# Substitution analysis of a nanobody designed against an MmcQ-like protein

The target was an MmcQ-like protein from Bacteroidota.

Target sequence: MDIESLREYCLSFPQTSECFPFDETTLVFKVAGKMFLYTDISNSTETWANVKCDPELAIELREKYPTVLPGYHANKKYWNTIQYSRVKDSLFKEWIRHSYLEVIKKLPRIQQEKILHQFEEMDNKK

Starting nanobody sequence (numbered sequentially, not by an antibody scheme): QVQLQESGGGLVQPGGSLRLSCAASGFRFSVYTMNWVRQAPGEGREWVSSISTDGGDEYYADSVKGRFTIARDNVKNTLYLLMDSLKSDDTAVYYCARSQIFGIRDPAGFDSWGQGTQVTVSS

This is the structural model for those sequences.
Amino acid sequence: MDIESLREYCLSFPQTSECFPFDETTLVFKVAGKMFLYTDISNSTETWANVKCDPELAIELREKYPTVLPGYHANKKYWNTIQYSRVKDSLFKEWIRHSYLEVIKKLPRIQQEKILHQFEEMDNKK
Amino acid sequence: QVQLQESGGGLVQPGGSLRLSCAASGFRFSVYTMNWVRQAPGEGREWVSSISTDGGDEYYADSVKGRFTIARDNVKNTLYLLMDSLKSDDTAVYYCARSQIFGIRDPAGFDSWGQGTQVTVSS
């Protein structure tokens, strides 16, 4: 997966946006104003992205996949770094989807339900 | 309260076919990975198959590849396992199990389980 495909996939989800809040090279994707993926766009040969993960599942993924590392410049309890050029695209997409859903779990219940309803409608129209 | 209810098990001859179903309720089915796990008498739980949240990817244990097909219906909140060319070694209790992330195939990582349905393959 390249950066353009990653961008398209992240922005396909309800209520997402992109920005550069820290510097000119750290691209951040947010849902309802909260980060669910960020990556460095300045290096085309060392492709990584930080994604949020359930803390117990984060440890299990690191044990199983050499391409999954403790979050780089992130809270290592909740974030993994994925070397996503070395991961099957469909598998990485499922991990992005997990990150998005983990962030949504922390939102107020009414907002959480609205986003999840939109998400399910999107899937049902495929 | 998460509920998973398997059905469709039974007695079948070697070479026969069965379709297992798992009815899901109490959670948003479409945002979870779904799995089939089996347990033969006196053995541990063996992962059989997994399907991604949208049904776009399917993984199978080597022992069932080419014979079993996993499917899901996110409108009806139902998971399926189509079992063809059944062998005596397929005799087990089959469980439907939910997980939050695709790519983990260890049953210890699954967070909700059905009660199971018995499949018996005997001549």

All structures and binding outcomes below were predicted computationally, and none was measured.

## 1. Thr53→Ala

In the starting design, Thr53 of the nanobody's CDR2 hydrogen-bonded to target Glu94 and Arg97 and rested against the arginine. Replacing it with alanine gave a predicted loss. The variant could not be placed reliably on the target, plausibly because alanine lacks a hydroxyl to engage these charged helix residues.

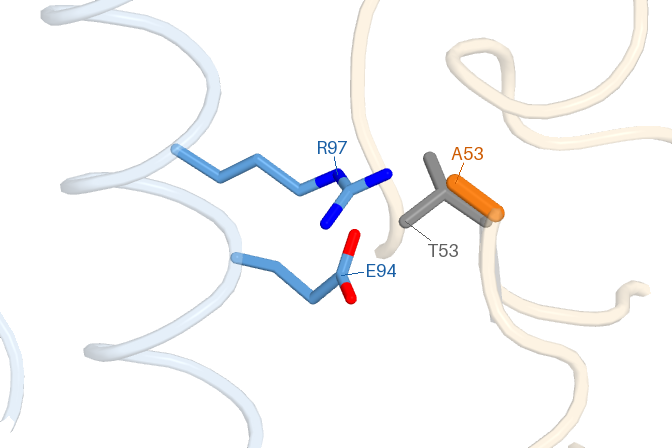
Thr53→Ala overlaid on the earlier pose, with the old side chain in gray, the new one in orange and target Glu94 and Arg97 in blue. These views use one predicted model apiece and draw its polar contacts as dashes; the discussion ignores those that don't recur across predictions.

## 2. Gly103→Pro

Proline replaced CDR3 Gly103, whose backbone hydrogen-bonded to target Tyr65. The modelled interface deteriorated, and the binding orientation became uncertain. Proline restricts the backbone and has no amide hydrogen, either of which could have disrupted that bond.

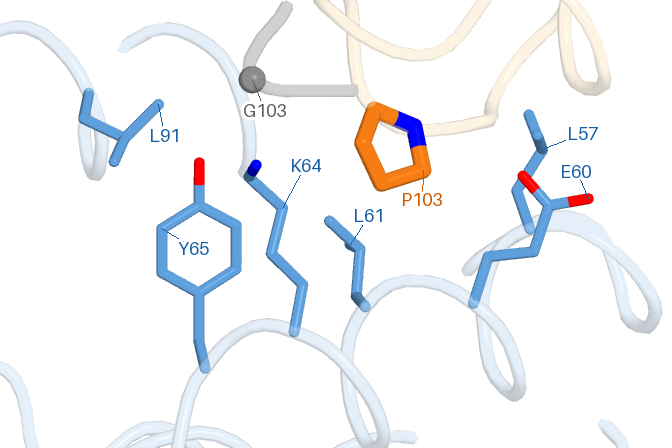
Gly103→Pro overlaid on the earlier pose, near target Leu61, Tyr65 and Leu91.

## 3. Ile101→Gln

CDR3 Ile101, nestled among target Leu57, Leu61, Trp95 and His98, was changed to glutamine. Predicted affinity decreased. No dependable complex emerged, but a polar amide would probably be poorly accommodated in this largely hydrophobic site.

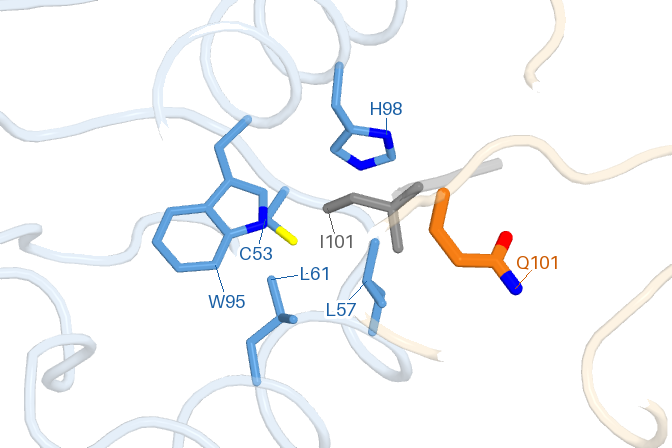
Ile101→Gln with target Cys53, Leu57, Leu61, Trp95 and His98.

## 4. Ser30→Ala

Ser30 in CDR1 formed a backbone hydrogen bond to target Arg97. Its substitution by alanine brought a predicted loss and left the nanobody's placement unresolved. Alanine can make the same backbone bond, so that contact did not explain the result.

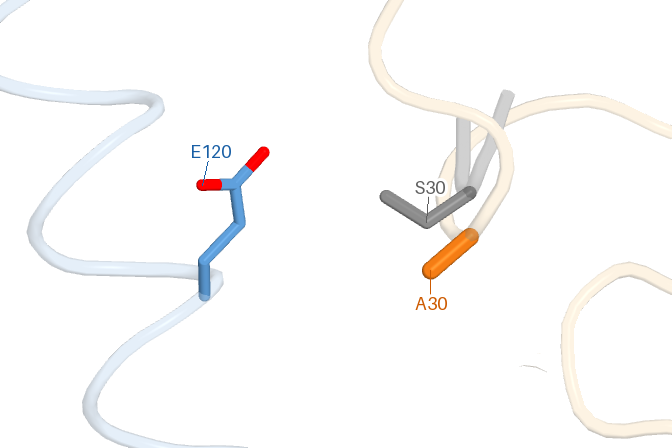
Ser30→Ala with target Glu120.

## 5. Thr53→Ser

Serine was introduced at nanobody Thr53, the hydrogen-bonding partner of target Glu94 and Arg97. The modelled interface deteriorated, with no well-defined binding mode. A hydroxyl alone therefore seemed insufficient, and threonine's methyl group may have oriented it or supported the packing against Arg97.

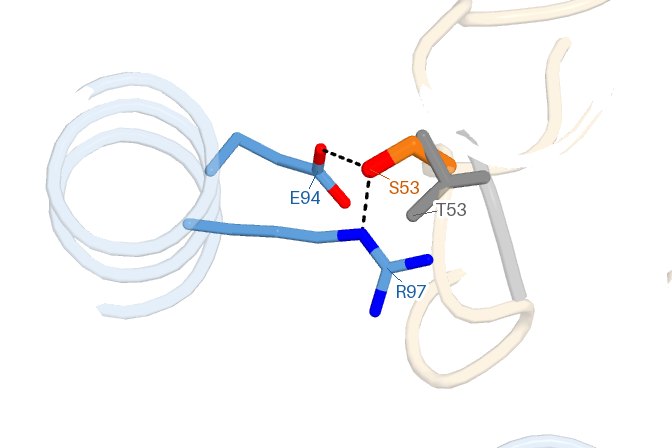
Thr53→Ser with target Glu94 and Arg97.

## 6. Gly103→Leu

This variant put leucine at Gly103, where the CDR3 backbone bonded to target Tyr65. Predicted affinity decreased, and the new contacts could not be assigned. Together with the proline result, this suggested that the loop needed glycine's small size or conformational freedom.

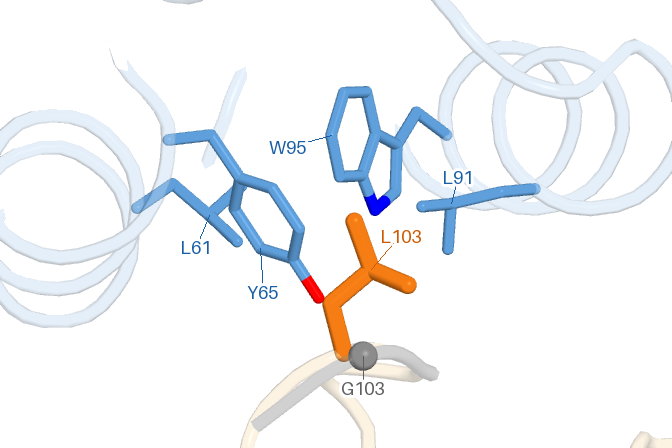
Gly103→Leu overlaid on the earlier pose, with target Leu61, Tyr65, Leu91 and Trp95.

## 7. Gly109→His

CDR3 Gly109, which only grazed target Leu57 and Glu60, was replaced by histidine. The modelled interface improved, and this variant became the current lead.

His109 lay against Glu60 and hydrogen-bonded to it, probably filling space that glycine had left unused. The gain came even though nanobody Asp106 now approached the like-charged Glu60 and nanobody Thr53 lost its packing with target Arg97.

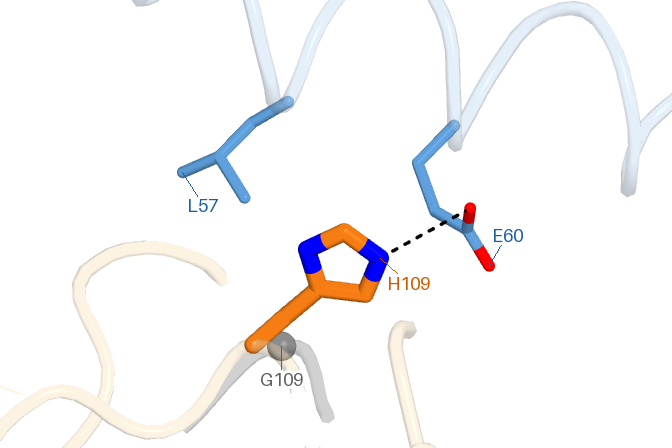
Gly109→His with target Leu57 and Glu60.

## 8. Gly103→Met

With His109 carried forward, methionine replaced nanobody Gly103, the backbone partner of target Tyr65. A large predicted loss followed, and no trustworthy complex was obtained. Even a flexible, unbranched side chain appeared not to fit, consistent with a need for glycine.

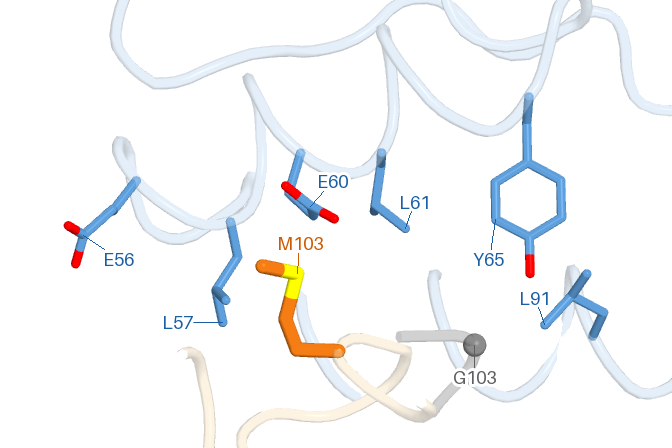
Gly103→Met overlaid on the earlier pose, near target Leu57, Leu61, Tyr65 and Leu91.

## 9. Arg28→Lys

Arg28 in CDR1 formed salt bridges with target Glu113 and Glu120 and leaned on Leu116. When lysine took its place, predicted affinity decreased sharply, and the binding geometry was undetermined. Positive charge alone was apparently not enough; side-chain shape or hydrogen-bond geometry may have mattered more.

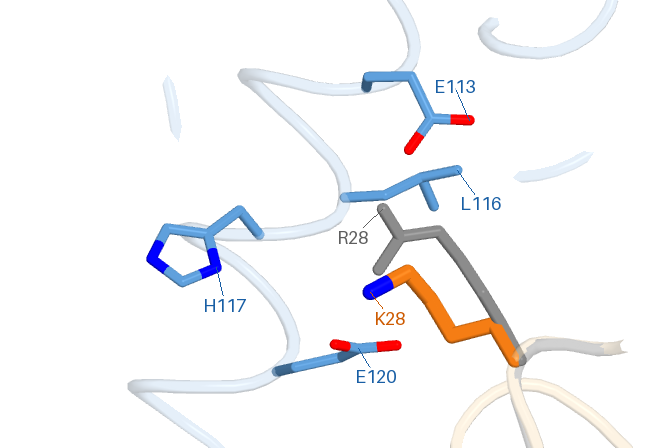
Arg28→Lys overlaid on the earlier pose, with target Glu113, Leu116, His117 and Glu120.

## 10. Phe102→Lys

Lysine replaced CDR3 Phe102, which lay against target Glu94 and made a backbone hydrogen bond to Trp95. The modelled interface deteriorated markedly, leaving no reliable orientation. A flexible, charged chain was probably a poor substitute for the broad nonpolar ring, despite the nearby glutamate.

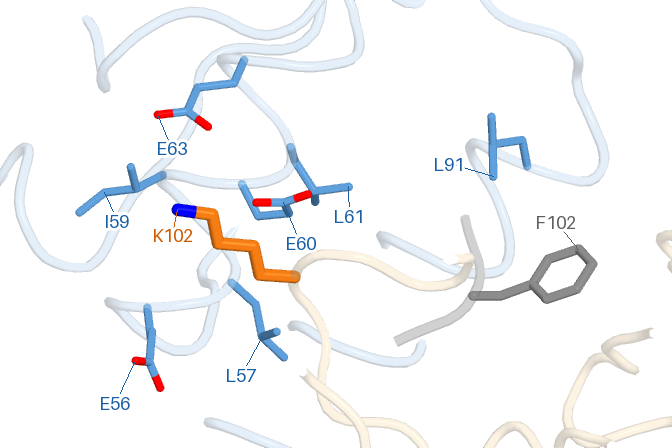
Phe102→Lys overlaid on the earlier pose, near target Leu57, Glu60, Leu61 and Leu91.

## 11. Ile101→Trp

Tryptophan was placed at nanobody Ile101, within the site lined by target Leu57, Leu61, Trp95 and His98. The result was a large predicted loss, without a credible docked arrangement. The indole was probably too bulky, which, alongside the glutamine result, suggested that the site selected for both size and hydrophobicity.

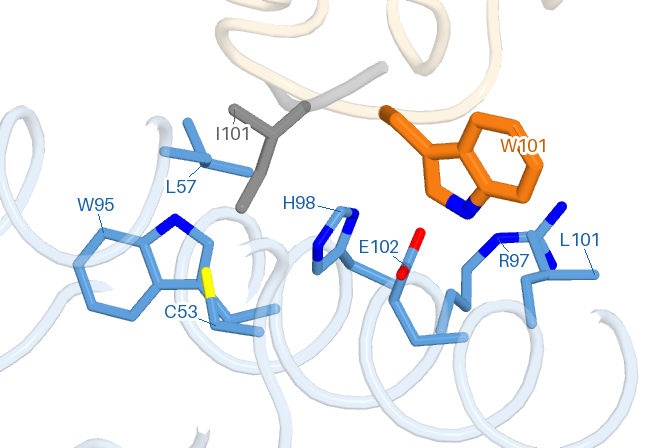
Ile101→Trp near target Leu57, Trp95, His98 and Leu101.

## 12. Arg105→Pro

CDR3 Arg105, whose positive charge lay close to that of target Lys64, was changed to proline. Predicted affinity increased, and the substitution joined His109 in the current lead.

Pro105 settled against Lys64, and nanobody Thr53 regained its packing with target Arg97. Relief of charge repulsion was a likely cause, although proline may also have stiffened the loop in a suitable shape.

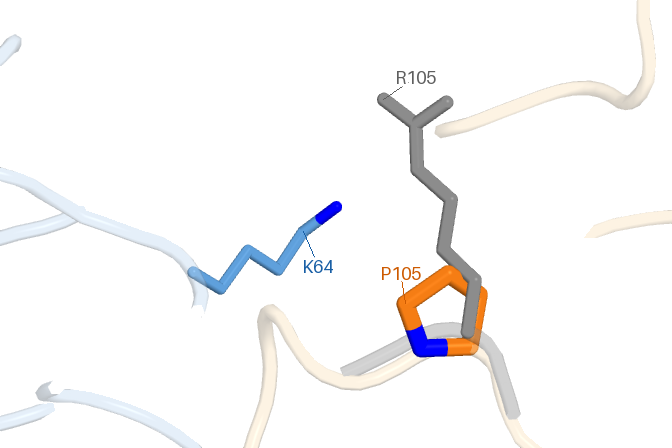
Arg105→Pro with target Lys64.

## 13. Ser30→Asp

Aspartate replaced CDR1 Ser30, which bonded through its backbone to target Arg97. Predicted affinity decreased substantially relative to the current lead. The backbone bond was absent, and Asp30 sat near target Asp123, suggesting that repulsion between the carboxylates had displaced the loop.

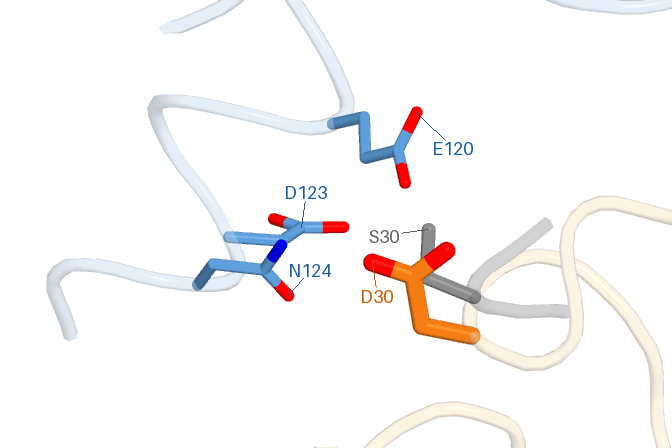
Ser30→Asp with target Glu120, Asp123 and Asn124.

## 14. Ser30→Lys

The same serine, with its backbone bond to target Arg97, was next changed to lysine. Predicted affinity was essentially unchanged, and the current lead kept Ser30.

Lys30 preserved that bond, lay along target Glu120 and Asp123, and hydrogen-bonded to Asn124 and the Glu120 backbone. The cost of ordering and desolvating a long side chain may have offset these additional contacts.

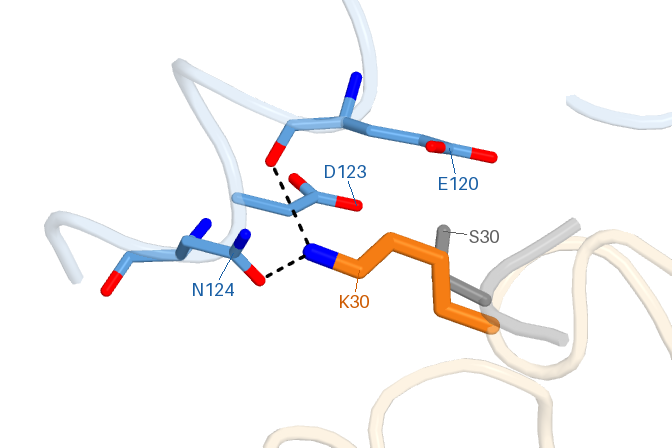
Ser30→Lys with target Glu120, Asp123 and Asn124.

## 15. Arg28→Thr

In the current lead, Arg28 contacted target Leu116 and Glu120 and formed a salt bridge with the latter. Substituting threonine produced a predicted gain, and the change was carried forward with Pro105 and His109.

Thr28 rested against Glu120 and hydrogen-bonded to it, while nanobody Ser30 gained a hydrogen bond to target Asp123. The short polar residue may have let CDR1 sit more snugly on this helix than either arginine or lysine allowed.

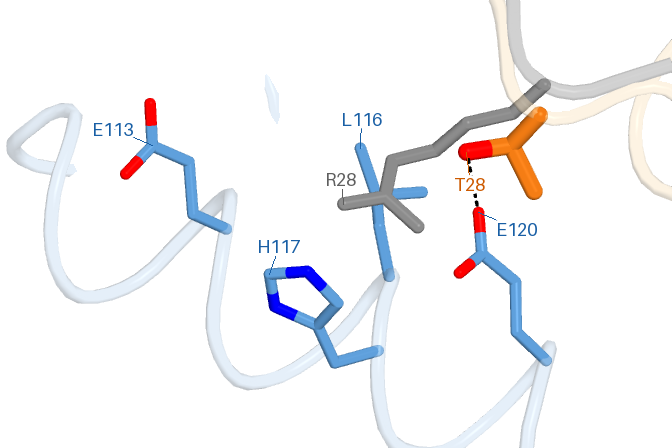
Arg28→Thr with target Glu113, Leu116, His117 and Glu120.

## 16. Gly56→Asp

Gly56 in CDR2, which had no persistent contact with the target, was replaced by aspartate. The modelled interface was about as good as before, and the substitution was not retained. Asp56 likewise formed no lasting contact, probably because the position lay outside the binding surface.

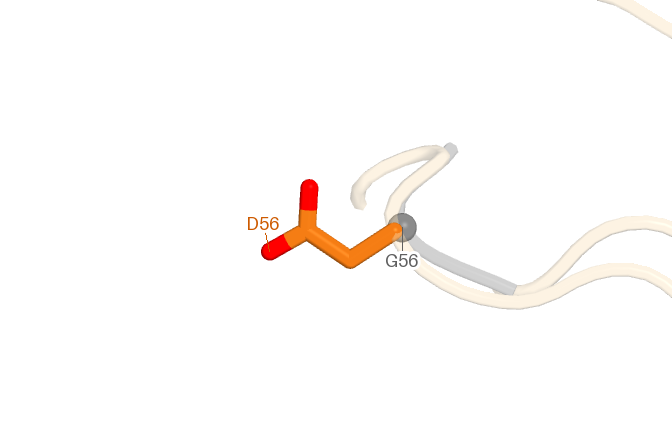
Gly56→Asp, with no target residue near enough to be drawn.

## 17. Thr53→Pro

Proline replaced nanobody Thr53, which by now packed against and hydrogen-bonded to target Glu94 and Arg97, with an additional backbone bond to Glu94. The predicted loss was large, and the complex could not be modelled with confidence. Lacking both the hydroxyl and the backbone amide hydrogen, proline probably dismantled this polar network.

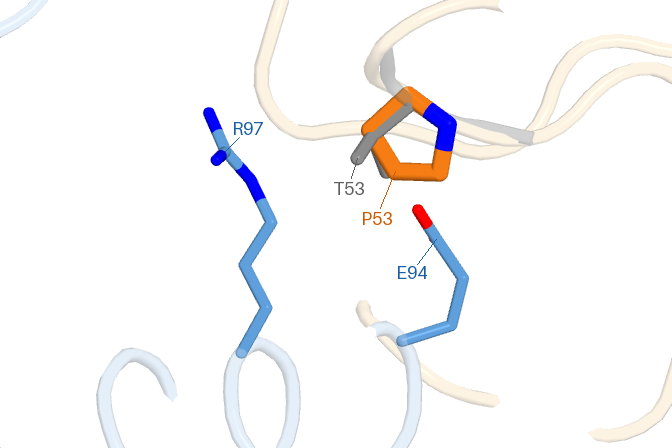
Thr53→Pro overlaid on the earlier pose, with target Glu94 and Arg97.

## 18. Phe102→Val

Phe102 of the current lead touched target Leu91 and Glu94 and bonded through its backbone to Trp95. With valine in its place, the modelled interface deteriorated.

Val102 kept the Glu94 and Trp95 interactions but no longer reached Leu91. That lost hydrophobic contact may have outweighed gains elsewhere, where nanobody Val31 met target Leu116 and nanobody Gln100 hydrogen-bonded to target Lys105.

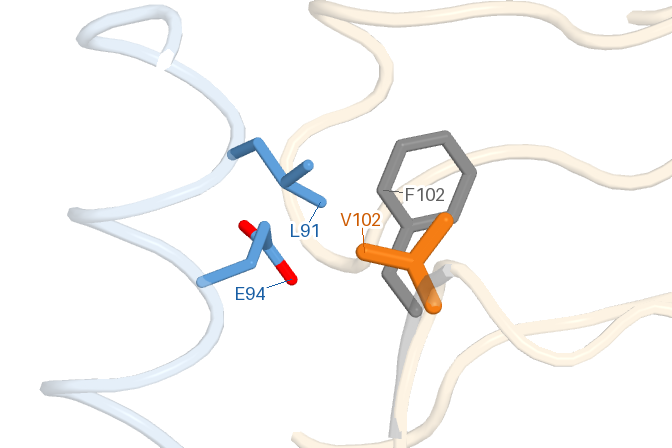
Phe102→Val with target Leu91 and Glu94.

## Final design and target preferences

The best design was variant 15, which carried Arg28→Thr/Arg105→Pro/Gly109→His. It showed a large predicted gain over the starting nanobody, and its interface was modelled with moderate confidence.

Final sequence: QVQLQESGGGLVQPGGSLRLSCAASGFTFSVYTMNWVRQAPGEGREWVSSISTDGGDEYYADSVKGRFTIARDNVKNTLYLLMDSLKSDDTAVYYCARSQIFGIPDPAHFDSWGQGTQVTVSS

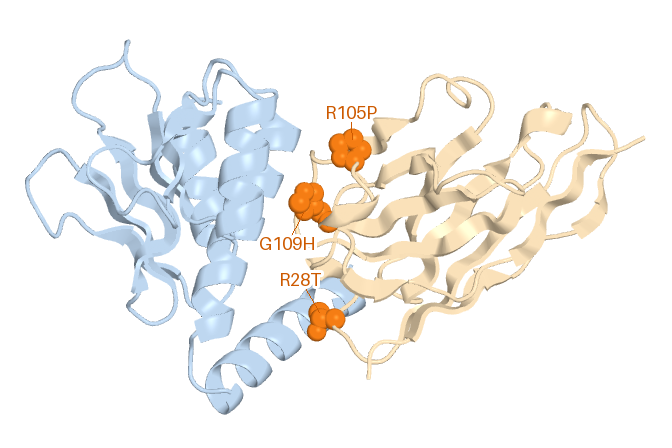
The final complex, with the target in pale blue, the nanobody in pale orange and the side chains that differ from the start as orange spheres.

The predictions favored a closely fitted hydrophobic CDR3 over target Leu57, Leu61, Leu91, Trp95 and His98. This meant a medium-sized aliphatic residue at nanobody position 101, an aromatic ring long enough to reach Leu91 at 102, and glycine at 103, beside target Tyr65. Nearby, proline at 105 suited target Lys64, and histidine at 109 suited target Leu57 and Glu60, although the final model retained the histidine's packing without its hydrogen bond. Nanobody Val31, Ser52, Asp57, Gln100 and Ile104 also contacted the target but were never varied.

In the other loops, the models preferred threonine at 53 against target Glu94 and Arg97, and threonine at 28 against target Glu120. Position 30 did best with a polar, non-acidic residue, with serine and lysine performing comparably.

The predictions disfavored a negative charge beside target Asp123 and arginine beside target Lys64. They also argued against any side chain tried at nanobody position 103, polar or oversized residues at 101, and charged or shortened ones at 102. Even the conservative-looking Thr53→Ser and Arg28→Lys decreased predicted affinity, suggesting that this surface depended on side-chain shape as well as chemical class.